Substitutions in a minibinder against a peptidase A2 domain protein

The target is a peptidase A2 domain-containing protein from Gammaproteobacteria, possibly one domain of it, and the starting design is a 64-residue minibinder.

Target sequence: MKPFPEHNVCEFSPWTGCAPLHIESWQGINKLIIGVHCKIEKANVENIAMLDTAAEWSIIGGKLAEKILEDKTLSIPTHLPITLSTRLGKFTGNVHRLAVSLIAEKGRGHDLEVDGSFIIMPDWKGPMVLGFHGFLERILFAIDHGVSSQQQGYIYFAMP

Starting design: MIRATIKAGGAIAFVDDEGSLIVVANASAPERTERLLERSARSESPRLRRAFRRVLRAFREARR

Backbone model:
């Protein structure tokens, strides 16, 4: 008798939505990251952000950070400077509030818009980071890596 | 076996033996978290159903 194949399908209900995890190689850092598809709502810019439950803060760097600082309509600055000591060096930026959505896989529920708080640091050379403060602490989520079965991993997300 | 780790801000991470399912519950919204886990434990996927049932049990124990 032939066993039924295991379906690698994101079953979003009762979650708001679910999305595939992306294994990414970040240029300039020779290692893999676990990425999630997101959108910076007011900038109408989509990105793959590193999902990092161990990161204290959420970070936006590079040209996107420059765009946010140049165009005051894209975020709300809090005028709160934060300095991070990281293995990449010491970086200082200000915390800005902005809406960032986790993008659900088509047909697998709905995007989840989060009023996030991000340190905006143009000289940050790593990926955009979804860390604990300002993002992950504001949602409920489950991560199914699929690692032991070599299946597509998924994140499931909802508001508290 | 499900291992639980308490994170800053009252979040509790539940990780199964093989690390293939990680659930982060938010203790600041315990009723909504429990309802979400209860419904997830009725998944049509046998693997997810089993994993969420184990997480739900651990979540209830951690609250008491």
């Amino acid at each position: 008798m032939k066993p039924f194949p295991e379906h690698n399908v994101c079953e979003f209900s009762p979650w708001t939505g679910c999305a595939p995890l992306h294994i990414e190689s970040w240029q300039g850092i020779n290692k893999l990251i676990i990425g999630v598809h997101c959108k910076i709502e007011k900038a109408n810019v989509e990105n793959i952000a590193m999902l990092d439950t161990a990161a204290e803060w959420s970070i936006i760097g590079g040209k996107l950070a420059e765009k946010i600082l140049e165009d005051k309509t894209l975020s709300i600055p809090t005028h709160l400077p934060i300095t991070l000591s990281t293995r990449l060096g010491k970086f200082t930026g200000n915390v800005h509030r902005l809406a960032v959505s986790l993008i659900a896989e088509k047909g697998r529920g709905h995007d989840l818009e989060v009023d996030g708080s991000f340190i905006i640091m143009p000289d940050w050379k790593g990926p955009m980071v979804l860390g604990f403060h300002g993002f992950l602490e504001r949602i409920l989520f489950a991560i199914d890596h699929g690692v032991s079965s070599q299946q597509q991993g998924y994140i499931y997300f909802a508001m508290p | 076996m499900i291992r639980a780790t308490i994170k800053a801000g009252g979040a509790i991470a539940f990780v199964d033996d093989e690390g293939s399912l990680i659930v982060v519950a938010n203790a600041s919204a315990p009723e909504r978290t429990e309802r979400l886990l209860e419904r997830s434990a009725r998944s049509e996927s046998p693997r997810l159903r089993r994993a969420f049932r184990r997480v739900l049990r651990a979540f209830r124990e951690a609250r008491r």

The binder lays its third strand alongside the target, with S20, I22 and V24 making backbone hydrogen bonds to target H145, I143 and F141. Its first helix covers target P14, W15, L140 and P160, and R47 in its second helix forms a salt bridge with target D144. All structures and outcomes here are a model's predictions, and none is a laboratory measurement. Each design is built on the reference, the best design so far, and compared with it. Substitutions are always in the binder.

Design 1. The substitutions are E18N, S20L and R32Y. E18 grazes target S148, S20 pairs with the H145 backbone, and R32 hydrogen-bonds to the backbone of M159 and P160. The set is predicted to impair binding and is dropped. The variant has no reliable placement on the target. Tyrosine may be unable to replace arginine's hydrogen bonds, but the three effects cannot be separated.

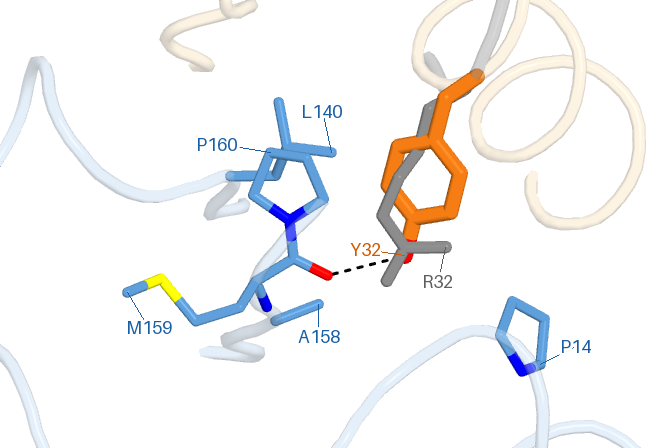
R32Y near target M159 and P160, with the old side chain gray, the new one orange and target residues blue. In every panel, a dashed line is a polar contact in that particular model; the text goes by what most predictions agree on, which may be fewer bonds.

Design 2. S20D, I22L and R39W come together. S20 and I22 pair with the target backbone, I22 also touches target H145, and R39 rests on target P14. The modelled interaction gets stronger, and this becomes the reference. D20 keeps the pairing and adds hydrogen bonds to target V147 and S148, despite the like charge of D144 nearby. L22 touches target T53 and I143, while W39 spreads over F4, S13, P14 and W15. Binder N26 loses its hydrogen bond to target E137. Both the new polar contacts and the wider packing could contribute to the gain.

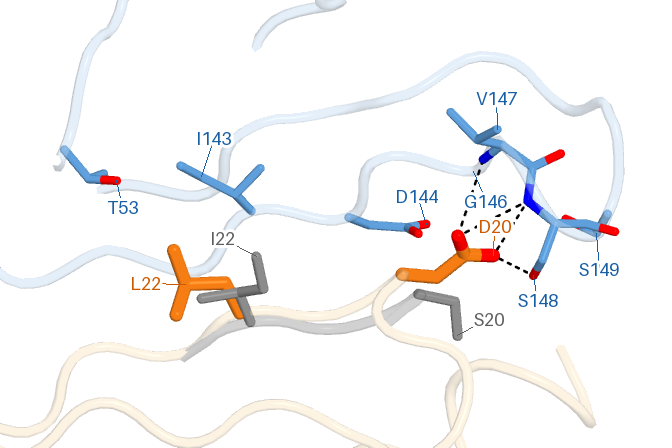
S20D and I22L with target T53, I143, D144, V147 and S148.

Design 3. E18L, D20W and R32F replace a marginal contact with target S148, the hydrogen bonds to the V147 and S148 side chain or backbone, and those to the backbone of P14 and M159. This design comes out far behind in the prediction, with no dependable binding geometry. Exchanging charged side chains for hydrophobic ones plausibly gives up needed polar contacts.

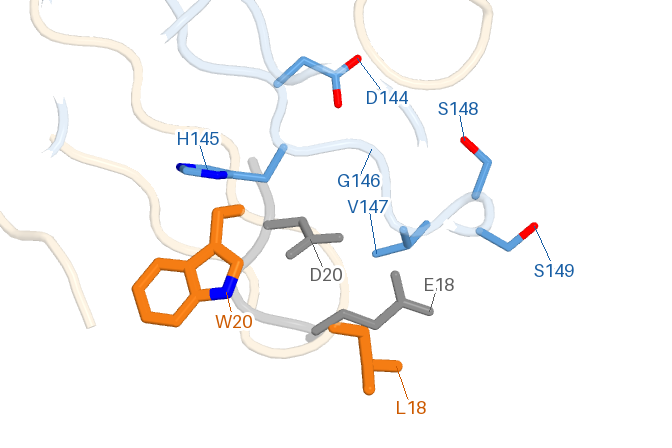
D20W and E18L by the target stretch from D144 to S149.

Design 4. L48I changes a leucine in the second helix that lies against target D144. It is predicted to be harmful, and the model cannot settle on a complex. Isoleucine is similarly hydrophobic but branches closer to the backbone, so shape probably matters here.

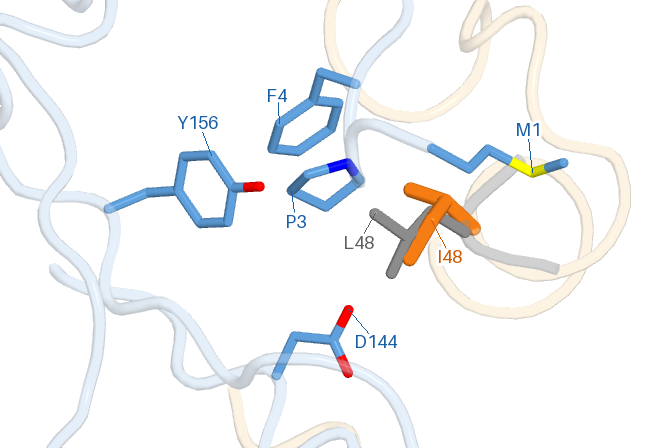
L48I near target P3, D144 and Y156.

Design 5. This design combines D20T, N26Y and R47K. D20 bonds to the target loop around S148, N26 touches target L140, and R47 joins target D144, S149 and Q151 through a salt bridge and hydrogen bonds. Predicted binding falls sharply, and the binder's position becomes uncertain. Lysine keeps the charge but may not reproduce arginine's network, though either other substitution could be responsible.

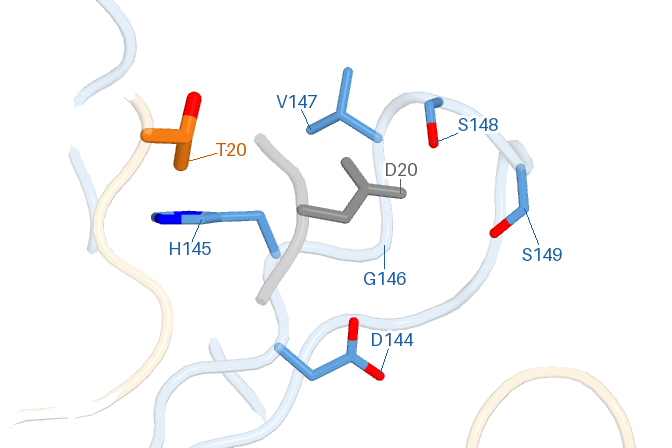
D20T, laid onto the earlier design's pose, beside target D144 to S149.

Design 6. L48D alters the same leucine against target D144. The modelled interaction gets much weaker, and no trustworthy pose emerges. Aspartate removes hydrophobic surface and would put a negative charge next to another, a likely reason it fares worse than isoleucine.

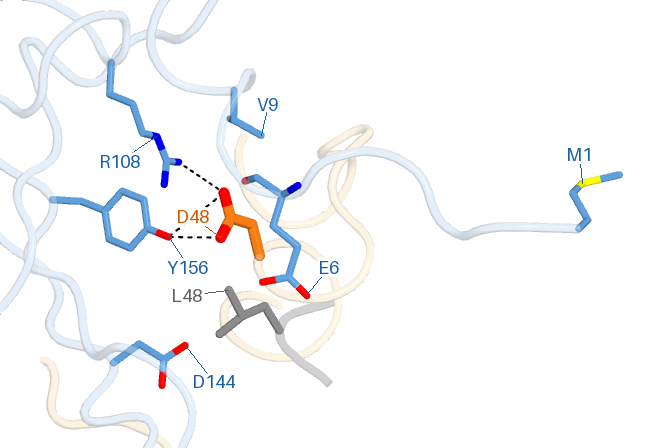
L48D near target D144 and Y156.

Design 7. N26P changes the loop after the third strand, where asparagine touches target L140. It is predicted to boost binding greatly and is carried into the new reference. P26 contacts both L140 and P160 of the target. Elsewhere, binder K7 gains a hydrogen bond to the target T53 backbone, A8 meets target F132, and T33 meets L140. Proline probably suits this nonpolar patch, and its ring may stiffen the loop in a way that seats neighboring segments better.

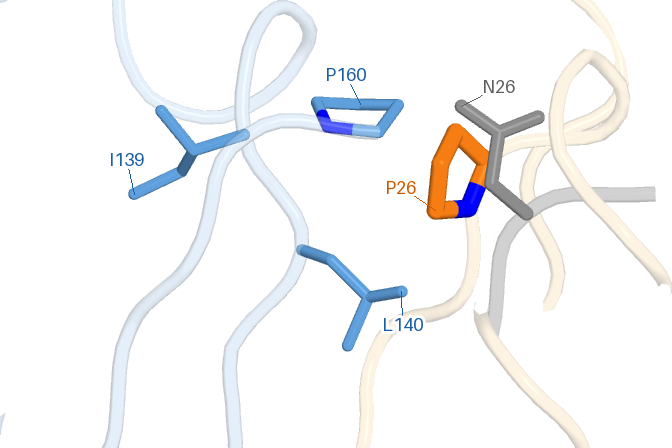
N26P with target I139, L140 and P160.

Design 8. R32F acts alone on the arginine that lies over target M159 and P160 and hydrogen-bonds to the M159 backbone. The substitution is predicted to be very harmful, leaving the complex poorly defined. Phenylalanine cannot donate that hydrogen bond, and its rigid ring may fit badly. The aromatic residues at this position may therefore have contributed to the losses in designs 1 and 3.

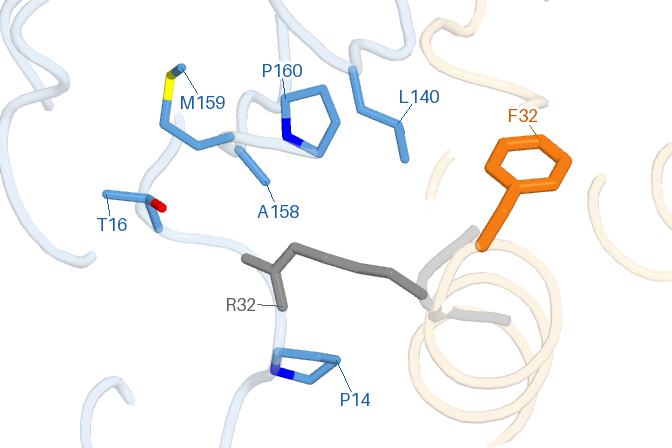
R32F, laid onto the earlier design's pose, near target P14, M159 and P160.

Design 9. The substitutions are D20Y, E44N and L48F. D20 hydrogen-bonds to target V147 and S148, E44 brushes the target's N-terminal segment, and L48 touches target P3 and D144. The combination is predicted to diminish binding greatly. Y20 keeps the backbone pairing and lies against target G146 and V147, but the other hydrogen bonds disappear. N44 has no lasting partner, and F48 trades target P3 for Y156. The added aromatic packing apparently does not make up for what is lost.

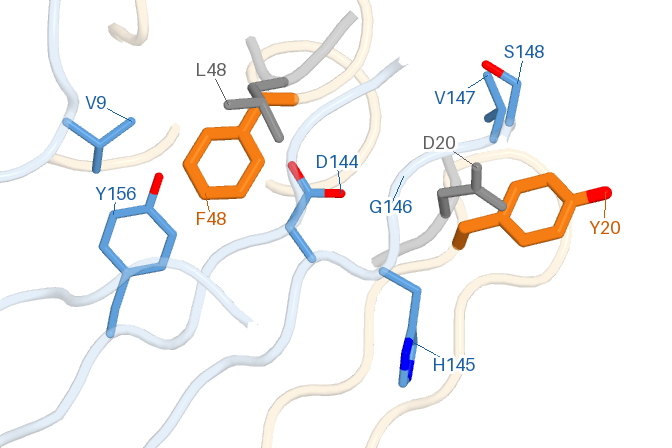
D20Y and L48F with target D144, G146, V147, S148 and Y156.

Design 10. T33V replaces a threonine in the first helix that touches target L140. It comes out behind in the prediction. Valine is nearly the same size and touches the same residue, so the contacts do not explain the loss.

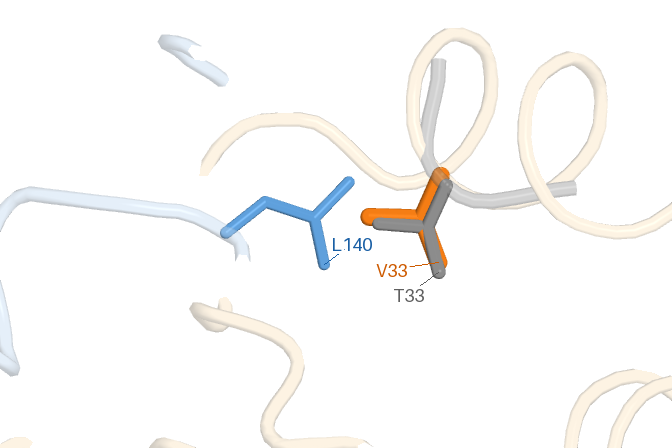
T33V beside target L140.

Design 11. E18K, L21W and F52V are applied together. E18 skims target S148, L21 rests against D144, and F52 against A142. The modelled interaction becomes far weaker, without a credible docked arrangement. Tryptophan may crowd the paired strands while valine leaves a gap, and the charge reversal could also matter.

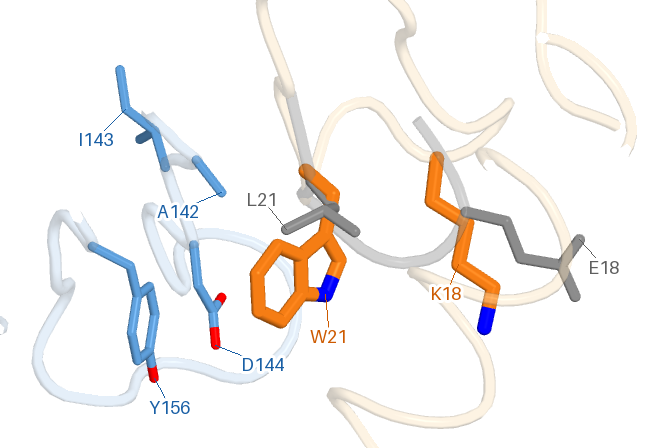
L21W and E18K near target A142, I143, D144 and Y156.

Design 12. This design carries L22I, R47N and L48M. L22 touches and pairs with target I143, R47 engages target D144, S149 and Q151, and L48 touches P3 and D144. It is predicted to impair binding severely. I22 retains only its backbone bond, M48 keeps D144 but loses P3, and N47 makes no persistent contact. The missing salt bridge is a plausible cause, although it is not tested alone.

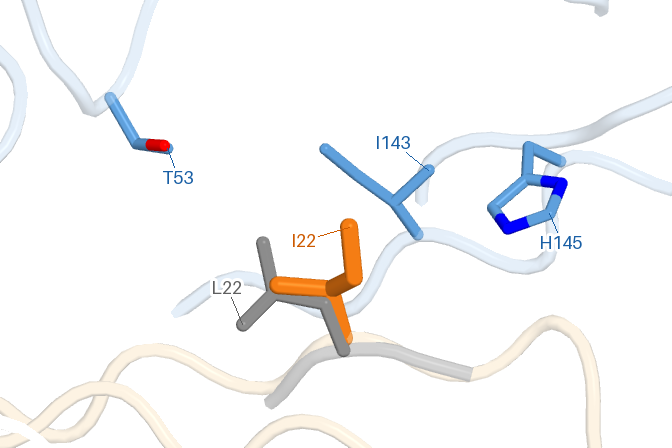
L22I with target T53, I143 and H145.

Design 13. L22K, L36F and E44D change the leucine against target I143, the leucine among target P14, W15 and L140, and a glutamate at the fringe of the interface. The prediction puts this design well behind, by a large margin, and its placement is unreliable. Lysine would bring charge to a hydrophobic contact, and phenylalanine may be too large for its site.

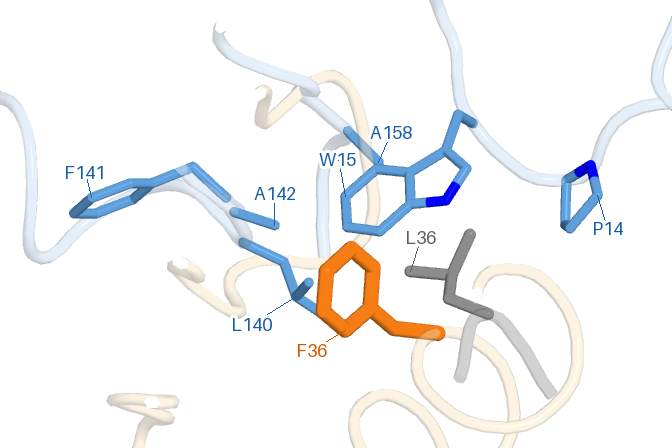
L36F, laid onto the earlier design's pose, among target P14, W15 and L140.

Design 14. The substitutions are A8R, L36I and W39E. A8 touches target F132, L36 sits among P14, W15 and L140, and W39 covers F12, S13 and P14. The set is predicted to improve binding and becomes the reference. R8 forms a salt bridge with target E56, I36 keeps leucine's partners, and E39 touches only P14. Binder P26 also reaches target I139, and F52 regains W15. The salt bridge may drive the gain, but no variant isolates it. Tryptophan's broad contact appears dispensable in this combination.

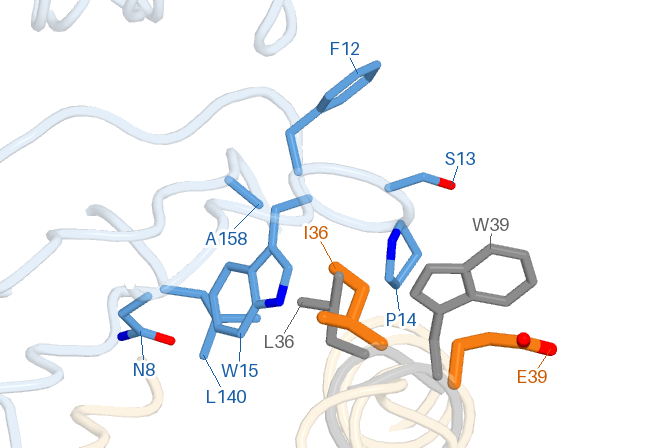
L36I and W39E with target F12, S13, P14, W15 and L140.

Design 15. V15I, A27P and E44P alter residues with no consistent target partner in the reference. They are predicted to be harmless but bring no clear gain, so the reference stays. The new residues also make no regular contact, which probably explains the tolerance.

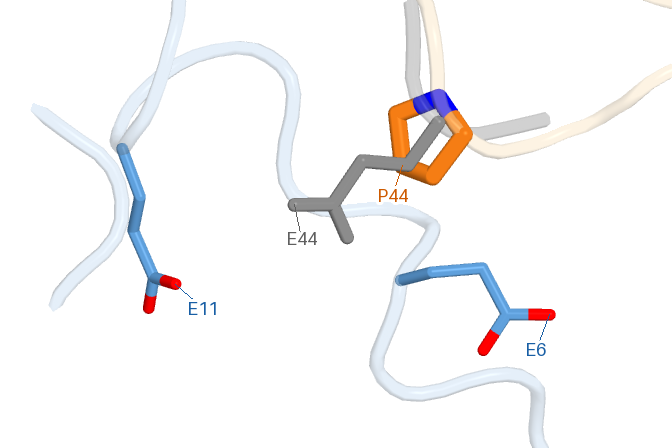
E44P near target E6 and E11.

Design 16. K7L replaces a lysine that hydrogen-bonds to the target T53 backbone and touches F132. Predicted binding is essentially unchanged, and the substitution is not kept. Leucine retains the F132 contact without the hydrogen bond, suggesting that a nonpolar contact is enough here.

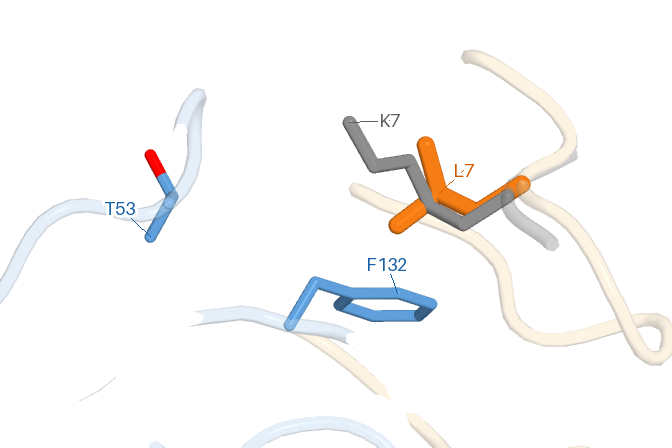
K7L with target T53 and F132.

The best overall is design 14, which carries A8R, S20D, I22L, N26P, L36I and R39E relative to the start. It comes out far ahead of the starting design in the prediction, with a confidently modelled interface.

Final sequence: MIRATIKRGGAIAFVDDEGDLLVVAPASAPERTERILEESARSESPRLRRAFRRVLRAFREARR

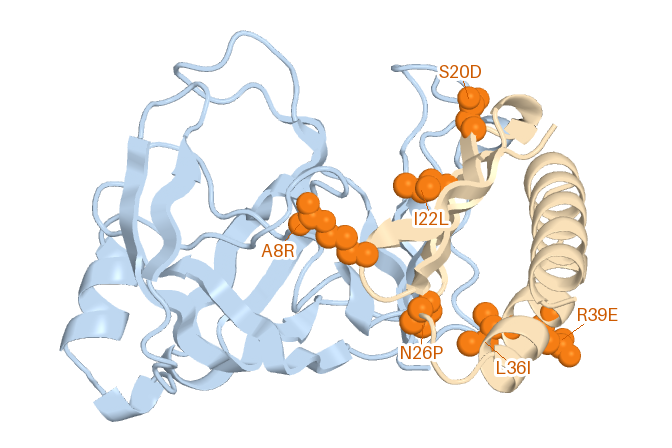
The whole final complex, with the target pale blue, the binder pale orange and side chains that differ from the start as orange spheres.

The predictions favor a binder that pairs its backbone with target H145, I143 and F141 through positions 20, 22 and 24, and covers the neighboring nonpolar surface. The clearest gain is proline at 26, against target I139, L140 and P160. Leucine at 22 and leucine or isoleucine at 36 suit the hydrophobic contacts, with F52 against target W15 and A142. Single substitutions support keeping R32 by the target M159 backbone, T33 by L140, and L48 by D144. With less direct evidence, the predictions also favor aspartate at 20, arginine at 47 for target D144, and arginine at 8 for target E56. Positions 7, 15, 27, 39 and 44 accept some change.

The substitutions to avoid are an aromatic ring at 32, valine at 33, and isoleucine or especially aspartate at 48. Bulky residues at 20, 21 and 36, lysine at 22, and replacements for R47 or F52 are also suspect, although they appear only in combinations.